Side-chain swaps in a minibinder against a bacterial DUF3604 domain-containing protein

The site on this bacterial DUF3604 domain-containing protein posed a problem of mixed chemistry. Aromatic and aliphatic side chains lay among lysines, arginines and carboxylates, so a binder had to cover nonpolar surface while leaving charged groups either paired or in water. The starting design, a 78-residue minibinder, met the site with β-strands, loops and a helix. All structures and binding outcomes described here were computed, and none was measured.

Target sequence: MKRKEVYGTTGPRMLVRFFGGWDFTEADASTRRPAEVGYEKGVPMGGDLSNAPEGKSPTFLIAALKDPIGANLDRYQIVKGWMDAEGALHEKVYDVVWGGDRQPGSDGKLPPVGNTVDMAAATWTNTIGATELITVWEDPDFDPAQKAFYYGRVIEIPTPRWTAYDAKFFGLQNVDPEVQMIAQERAYTSPIWYTPD

Starting binder sequence: SLNMKYNNNYTIKGGPNYMEIDFQVEIDGKQYDASLVLVPEDGERYYLDLKDLETQEETETELTKEQFYRIMFEINQR

Predicted complex (target, then binder):
Amino acid sequence: MKRKEVYGTTGPRMLVRFFGGWDFTEADASTRRPAEVGYEKGVPMGGDLSNAPEGKSPTFLIAALKDPIGANLDRYQIVKGWMDAEGALHEKVYDVVWGGDRQPGSDGKLPPVGNTVDMAAATWTNTIGATELITVWEDPDFDPAQKAFYYGRVIEIPTPRWTAYDAKFFGLQNVDPEVQMIAQERAYTSPIWYTPD
Amino acid sequence: SLNMKYNNNYTIKGGPNYMEIDFQVEIDGKQYDASLVLVPEDGERYYLDLKDLETQEETETELTKEQFYRIMFEINQR
Repeated sequence: MKRKEVYGTTGPRMLVRFFGGWDFTEADASTRRPAEVGYEKGVPMGGDLSNAPEGKSPTFLIAALKDPIGANLDRYQIVKGWMDAEGALHEKVYDVVWGGDRQPGSDGKLPPVGNTVDMAAATWTNTIGATELITVWEDPDFDPAQKAFYYGRVIEIPTPRWTAYDAKFFGLQNVDPEVQMIAQERAYTSPIWYTPD
Repeated sequence: SLNMKYNNNYTIKGGPNYMEIDFQVEIDGKQYDASLVLVPEDGERYYLDLKDLETQEETETELTKEQFYRIMFEINQR
């Protein structure tokens, strides 16, 4: 059986770490060696959690570094999927840590990071977002009786898509407005599963 | 869902522009090599690729997110 510890990206060479456990603390996010702490106290992406200690929720040590020649990071999300007792599927996306001086609004949503893309030049600037995101997150909605998965999703600040570069290179005008010219590139991890006893 | 029987041994691959979960499944008595594929372009899009192990025919079906997650839960039945 091949190892399940993998992540994919839409192209950027981000470094992404995702660990789940029962005893990660905020101090673990201050380490200079998050991989050592992650493997010591938990399981990596693609791993499994079971036998929930009484009264505890899963805790996750997460970290991401931007592509060295690419865009800053907008945010690190955890996507949780679970199945209830009736077999119905549910999903919740948590904004866990982010770049810039932002807070969720009254609607509970994190405001957009901004947009530095210059469409005509097909360029962007790394003046918004962050170069690194790291934190520990505890699932506030954990139900030890329900099977669930968690995966990480890291999102870059907006950058020009290849379509914007083509429009600039060929001098195209009146490009079809349905053609996307700006994207937020992303990375996502293999899941960590929680299985009830 | 269909009368599907999953092998709990699956592998995961990641690469540029996709994540893929490879597994084996029996559907209505026939054996398949299967892949769940997540493609992040133009939003997140989800596919099921099947290869009939007897005939070698291949199909690709776009899934809803709910269908994708349901198959994920079914292949991880522990």

Each mutant was made from, and compared with, the best design so far, called the baseline. Swaps always refer to the binder, and target residues are identified as such.

(1) N76H made predicted binding much stronger. In the loop after the binder's helix, the asparagine had rested against target W193 and formed a backbone hydrogen bond to target K147. Histidine kept both interactions and added a hydrogen bond to target D48, while binder M19 lost its packing against target Y188. The imidazole probably suited this spot because it could offer a donor to the carboxylate while lying against the tryptophan. This mutant became the baseline.

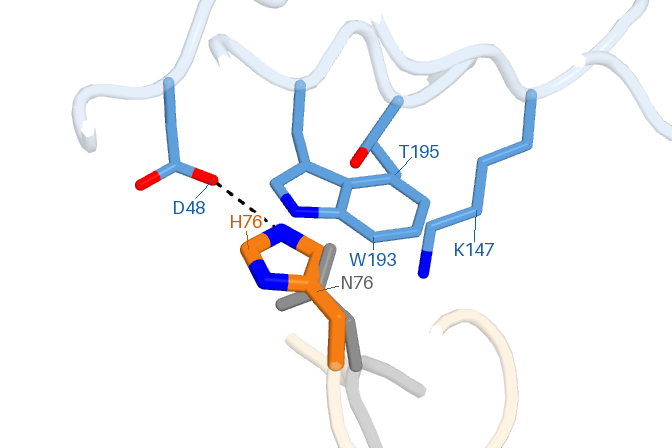
The N76H swap with target D48, K147, W193 and T195, showing the old side chain in gray, the new one in orange and target residues in blue. Each close-up shows one of several predicted models, with close polar atoms joined by dashes; the text follows the consensus of the predictions, so the two can differ.

(2) K13R left predicted binding essentially unchanged. The lysine, on the binder's second strand, only grazed target V6, and arginine did likewise. One long cation replaced another at the edge of the interface, and although binder F73 gained contact with target A148, the swap was not kept.

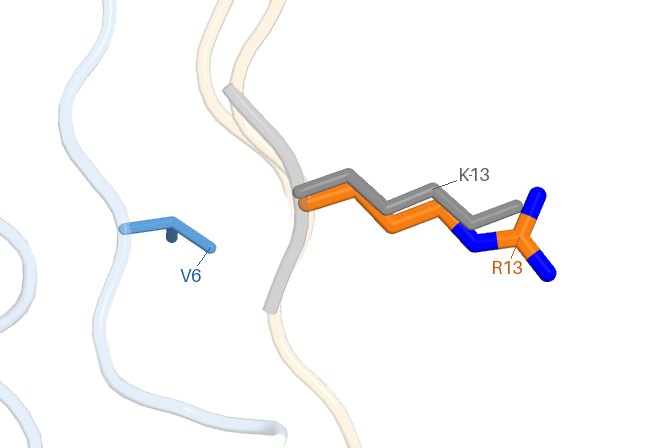
The K13R swap beside target V6.

(3) With M19S, predicted binding was weaker. From the third strand, methionine had lain against target Y7, G8 and S190, whereas serine made only glancing contact with target G8 and Y188. A short polar side chain presumably could not cover the surface reached by the long, flexible thioether. Added contact between binder F73 and target A148 did not compensate, and methionine was retained.

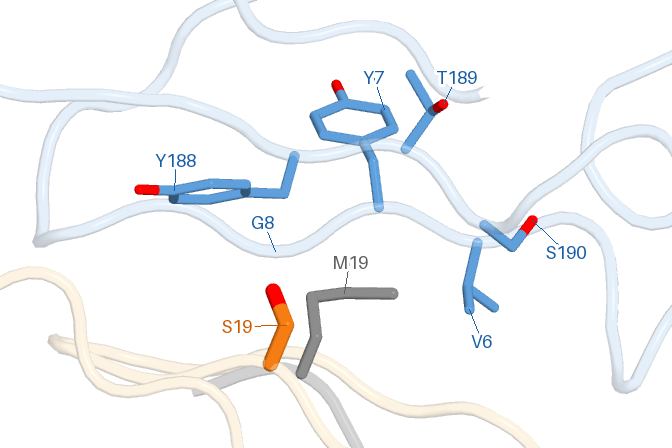
The M19S swap among target Y7, G8, Y188 and S190.

(4) D42E had no clear effect on predicted binding. In the baseline, this loop aspartate only just reached target R161 and Q180. Glutamate, one methylene longer, formed a salt bridge with the arginine and leaned on the glutamine. The costs of desolvating and ordering a flexible charged side chain may have offset the new contacts. The baseline stood.

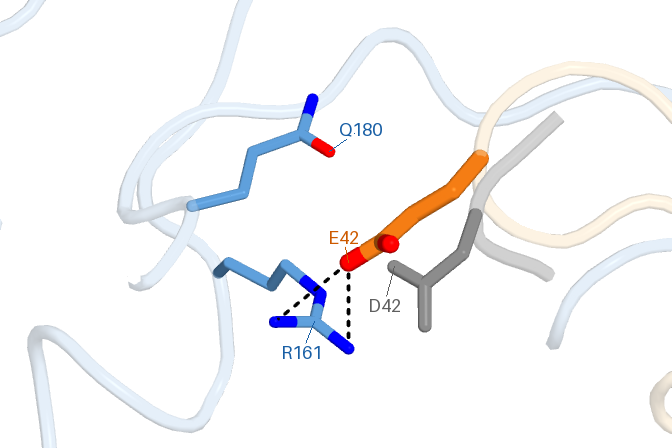
The D42E swap with target R161 and Q180.

(5) Together, I12S and V37A gave stronger predicted binding. On the second strand, isoleucine had contacted target K4, V6 and S190, but serine had no lasting partner. On the fourth strand, alanine met target K4 where valine had made no consistent contact. The binder also repositioned: its M19, E20 and M72 gained packing against target Y151, K4 and P191, respectively. In exchange, binder Y10 left target K4, binder M19 left target Y7, and binder N17 lost its backbone hydrogen bond with target T9. The smaller side chains may have allowed a better overall seating, although neither swap could be credited alone. Both were carried forward.

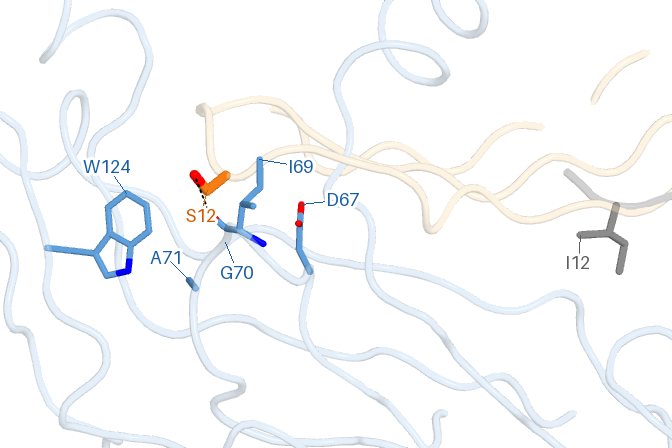
The I12S swap, with the old binder superimposed on the new pose and target D67, I69, G70, A71 and W124 drawn.

(6) E60K produced little change in predicted binding. The sixth-strand glutamate had formed a salt bridge with target R3, which lysine gave up for a faint contact with target Y7. Tolerance of a full charge reversal suggested that this ion pair contributed little. The swap was not adopted.

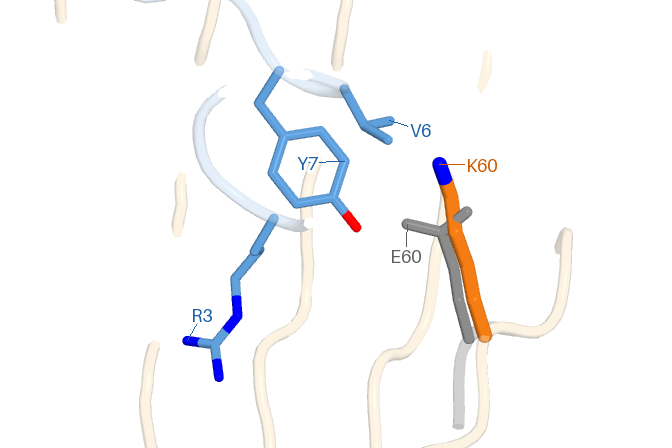
The E60K swap near target R3, V6 and Y7.

(7) P40Y strengthened predicted binding. Proline, on the fourth strand, had touched only target Y188. Tyrosine preserved that contact and also lay against target R186 and hydrogen-bonded to it. The binder moved again, losing the packing of its E20 against target K4 and the salt bridge from its E44 to target R186. A broad ring with a polar tip plausibly suited the neighboring tyrosine and arginine of the target, though removing proline's backbone constraint may also have helped. This mutant became the new baseline.

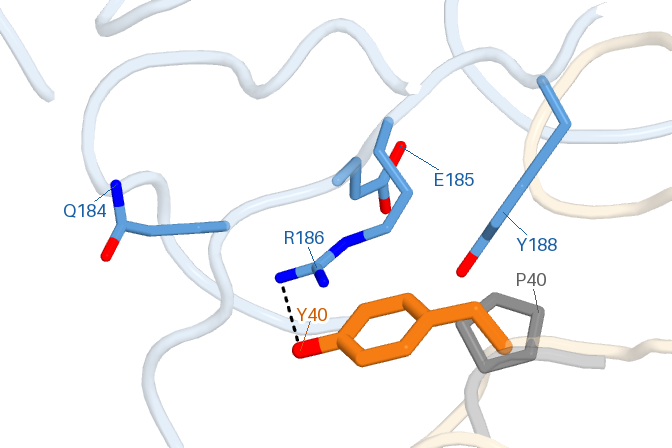
The P40Y swap with target Q184, E185, R186 and Y188.

(8) After Y47W, predicted binding was comparable to that of the baseline. Both tyrosine and tryptophan at this fifth-strand position rested against target R3. The larger ring found no additional partner, so tyrosine apparently supplied all the useful surface, and it stayed.

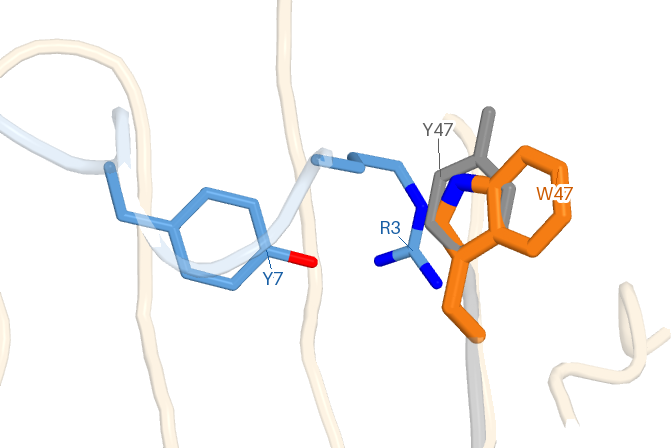
The Y47W swap beside target R3 and Y7.

(9) Combining Y10Q with N17Y made predicted binding much weaker. Both positions lay in loops. Binder Y10 had merely brushed target W193, but binder N17 had hydrogen-bonded to the backbone of target R186 through both its main chain and its side chain. Neither replacement held a persistent contact. In the altered pose, binder I21 reached target P191 and W193, while binder F73 lost target W193 and binder H76 lost its side-chain hydrogen bond and packing with target K147. Losing the compact asparagine amide was a plausible cause, but the swaps were not tested separately. Both were discarded.

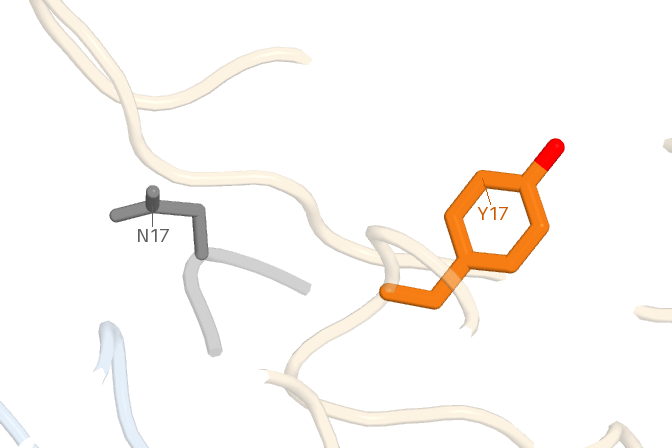
The N17Y swap, with the old binder overlaid on the new pose and no target residue near enough to draw.

(10) E58A made no appreciable difference to predicted binding. Truncating this sixth-strand glutamate removed a salt bridge with target K2 and left only a marginal contact with target M1. Salt bridges appeared elsewhere, from binder D22 to target K4 and from binder R78 to target D48, and may have balanced the loss. The baseline was kept.

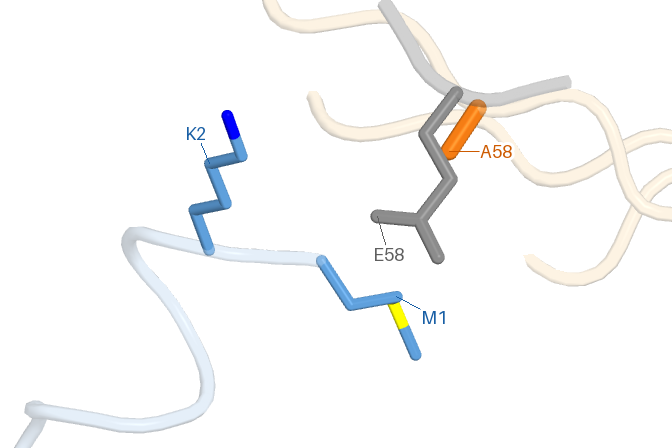
The E58A swap with target M1 and K2.

(11) For K13S paired with R78S, predicted binding stayed roughly level. Binder position 13 remained peripheral, with lysine skimming target S190 and serine skimming target K4 and S190. At the C terminus, serine gave up the arginine's contact with target T195. Binder M19 gained packing against target Y188, whereas the side chain of binder H76 lost its hydrogen bond and packing with target K147. Neither of the replaced basic residues appeared essential, and the swaps were not carried forward.

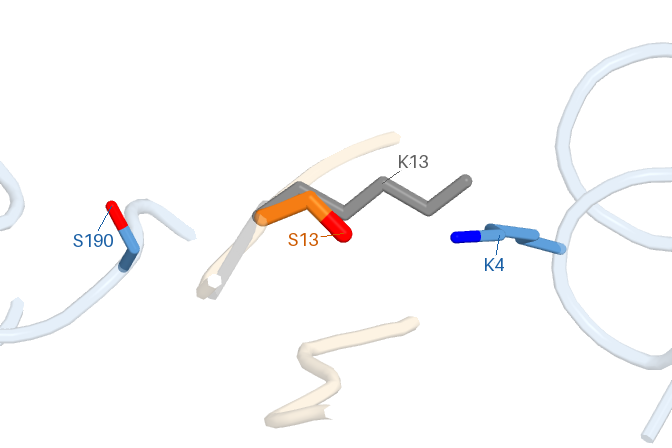
The K13S swap near target K4 and S190.

(12) E44R weakened predicted binding. From the fifth strand, glutamate had formed a salt bridge with target R153, and had both hydrogen-bonded to and rested against target Y188. Arginine instead paired with target E91 and hydrogen-bonded to target Y151, but brought its positive charge close to target R153. Elsewhere, binder N17 and S35 gained hydrogen bonds to target E185 and K4, respectively, and binder L38 met target Y151. Turning an attraction into a repulsion probably outweighed these additions, and glutamate was retained.

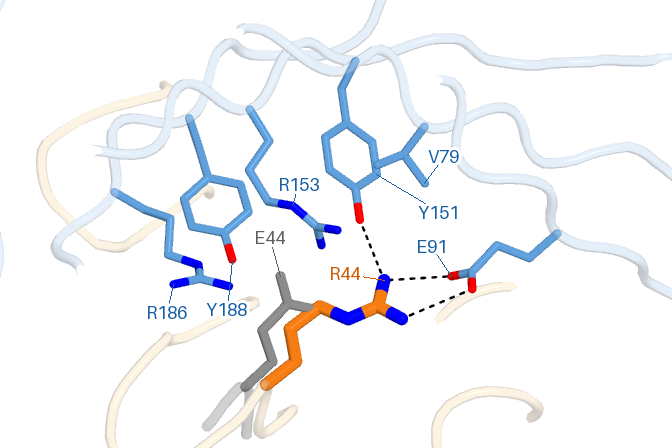
The E44R swap among target E91, Y151, R153, R186 and Y188.

(13) E66L neither strengthened nor weakened predicted binding to any clear degree. On the helix, leucine settled against target L89, which glutamate had scarcely reached. Salt bridges also formed from binder D22 to target K4 and from binder R78 to target D48. The contacts did not explain why this apparently better match brought no benefit. The baseline remained.

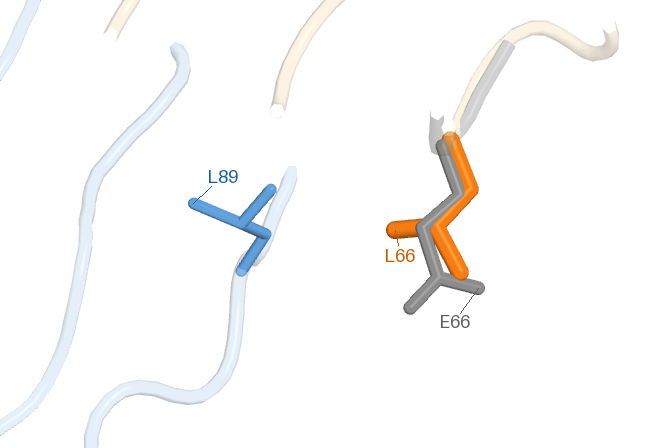
The E66L swap beside target L89.

(14) The mutant carrying E60S and F73W roughly matched the baseline in predicted binding. Serine replaced the salt bridge to target R3 with a hydrogen bond. On the helix, phenylalanine had nestled among target G81, W82, M83, L89, K147, A148, F149 and W193, and tryptophan stayed there but lost target G81, L89 and A148. Binder D22 paired with target K4 and binder Y69 reached target Y151, while binder M72 lost target P191. The pocket seemed to accept a larger ring, at least alongside E60S, without evident advantage. Neither swap was kept.

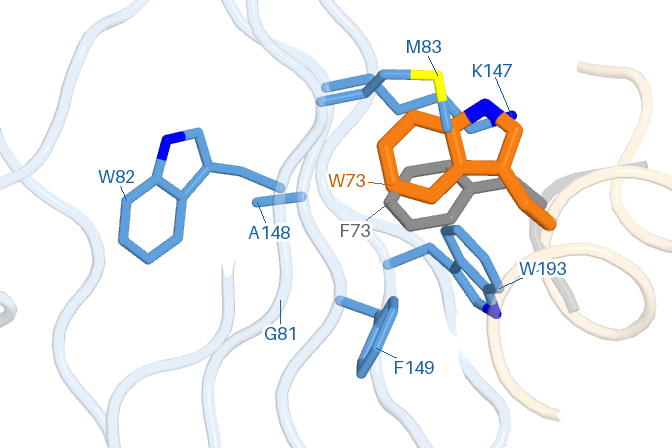
The F73W swap among target W82, M83, K147, F149 and W193.

(15) M72Y led to weaker predicted binding. Both residues at this helix position contacted target F149, P191 and W193, and binder M19 gained contact with target Y188, so the contacts alone did not account for the decline. Flexible methionine may have conformed to these rings better than a rigid tyrosine bearing a hydroxyl. Methionine stayed in the baseline.

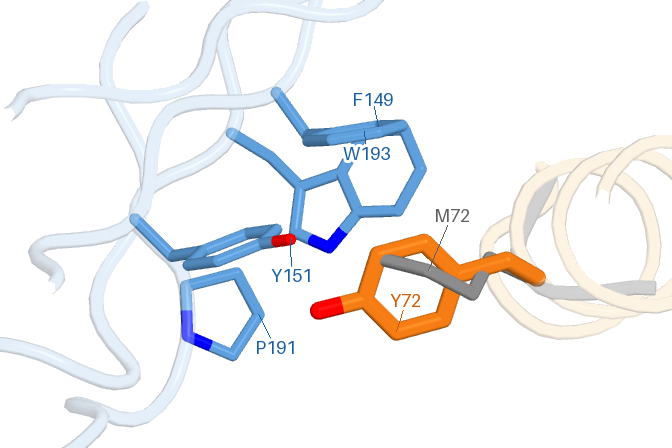
The M72Y swap with target F149, Y151, P191 and W193.

(16) With D49I, predicted binding hardly moved. Isoleucine kept the fifth-strand aspartate's packing against target K4 but could not replace its salt bridge with target R3. That arginine paired with binder E41, while target K4 gained a salt bridge from binder D22 and a hydrogen bond from binder S35. These flexible target side chains seemed to exchange partners readily. The swap was not adopted.

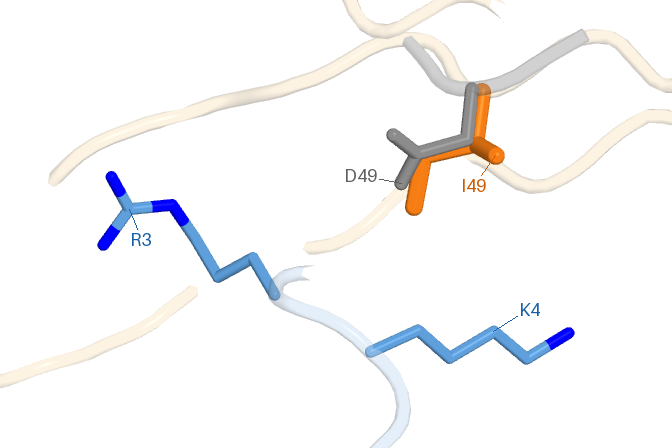
The D49I swap beside target R3 and K4.

(17) D49I combined with E60Q also left predicted binding much as it was. Isoleucine again rested against target K4, glutamine had no stable partner, and the salt bridges from both positions to target R3 disappeared. Binder Y10 gained a hydrogen bond to target W193. Together with the single swaps at these positions, this suggested that their ion pairs with target R3 were dispensable. The baseline was unchanged.

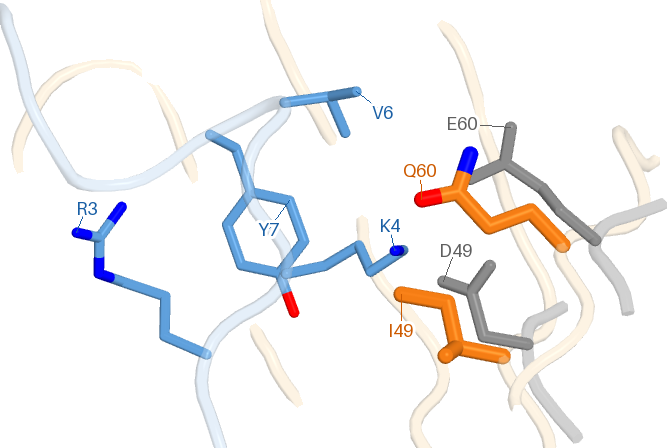
The D49I and E60Q swaps with target R3, K4, V6 and Y7.

The best design was mutant 7, which carried I12S, V37A, P40Y and N76H. Its predicted binding was much stronger than that of the starting design, and its interface was modelled with confidence.

Final binder sequence: SLNMKYNNNYTSKGGPNYMEIDFQVEIDGKQYDASLALVYEDGERYYLDLKDLETQEETETELTKEQFYRIMFEIHQR

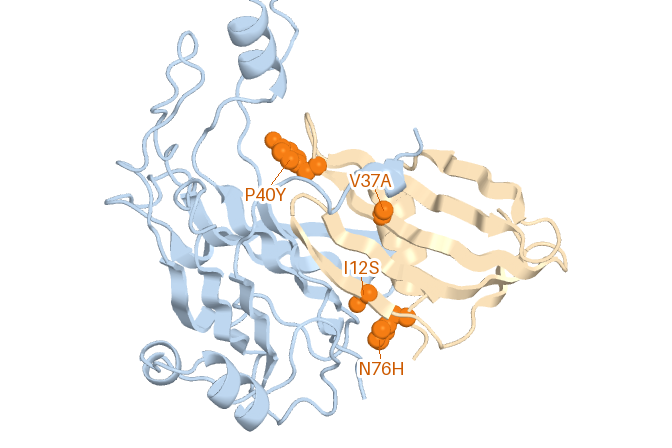
The whole final complex, with the target in pale blue, the binder in pale orange and the side chains that differ from the start as orange spheres.

Overall, the predictions favored a binder that covered the nonpolar surface around target F149 and W193 with a flexible hydrophobic residue at binder position 72 and an aromatic ring at 73. Beside them, histidine at 76 reached target D48 and gave the largest predicted gain. Around target R153, R186 and Y188, the favored binder residues were tyrosine at 40 and an acid at 44. Asparagine at 17, bonded to the target backbone, and small residues at 12 and 37 were also favored, though only on the evidence of paired swaps. Methionine at 19 was preferred to serine in the earlier pose, where it was tested. Binder K65, Y69 and R70 engaged the region of target L89 and E91 but were never varied.

Ion pairs with target K2, R3 and R161 mattered little to predicted binding, as did a larger ring at binder position 47 or a leucine at 66. The binder changes that the predictions argued against were a positive charge at 44 next to target R153, a short polar residue at 19, tyrosine at 72 and, most strongly, Y10Q together with N17Y.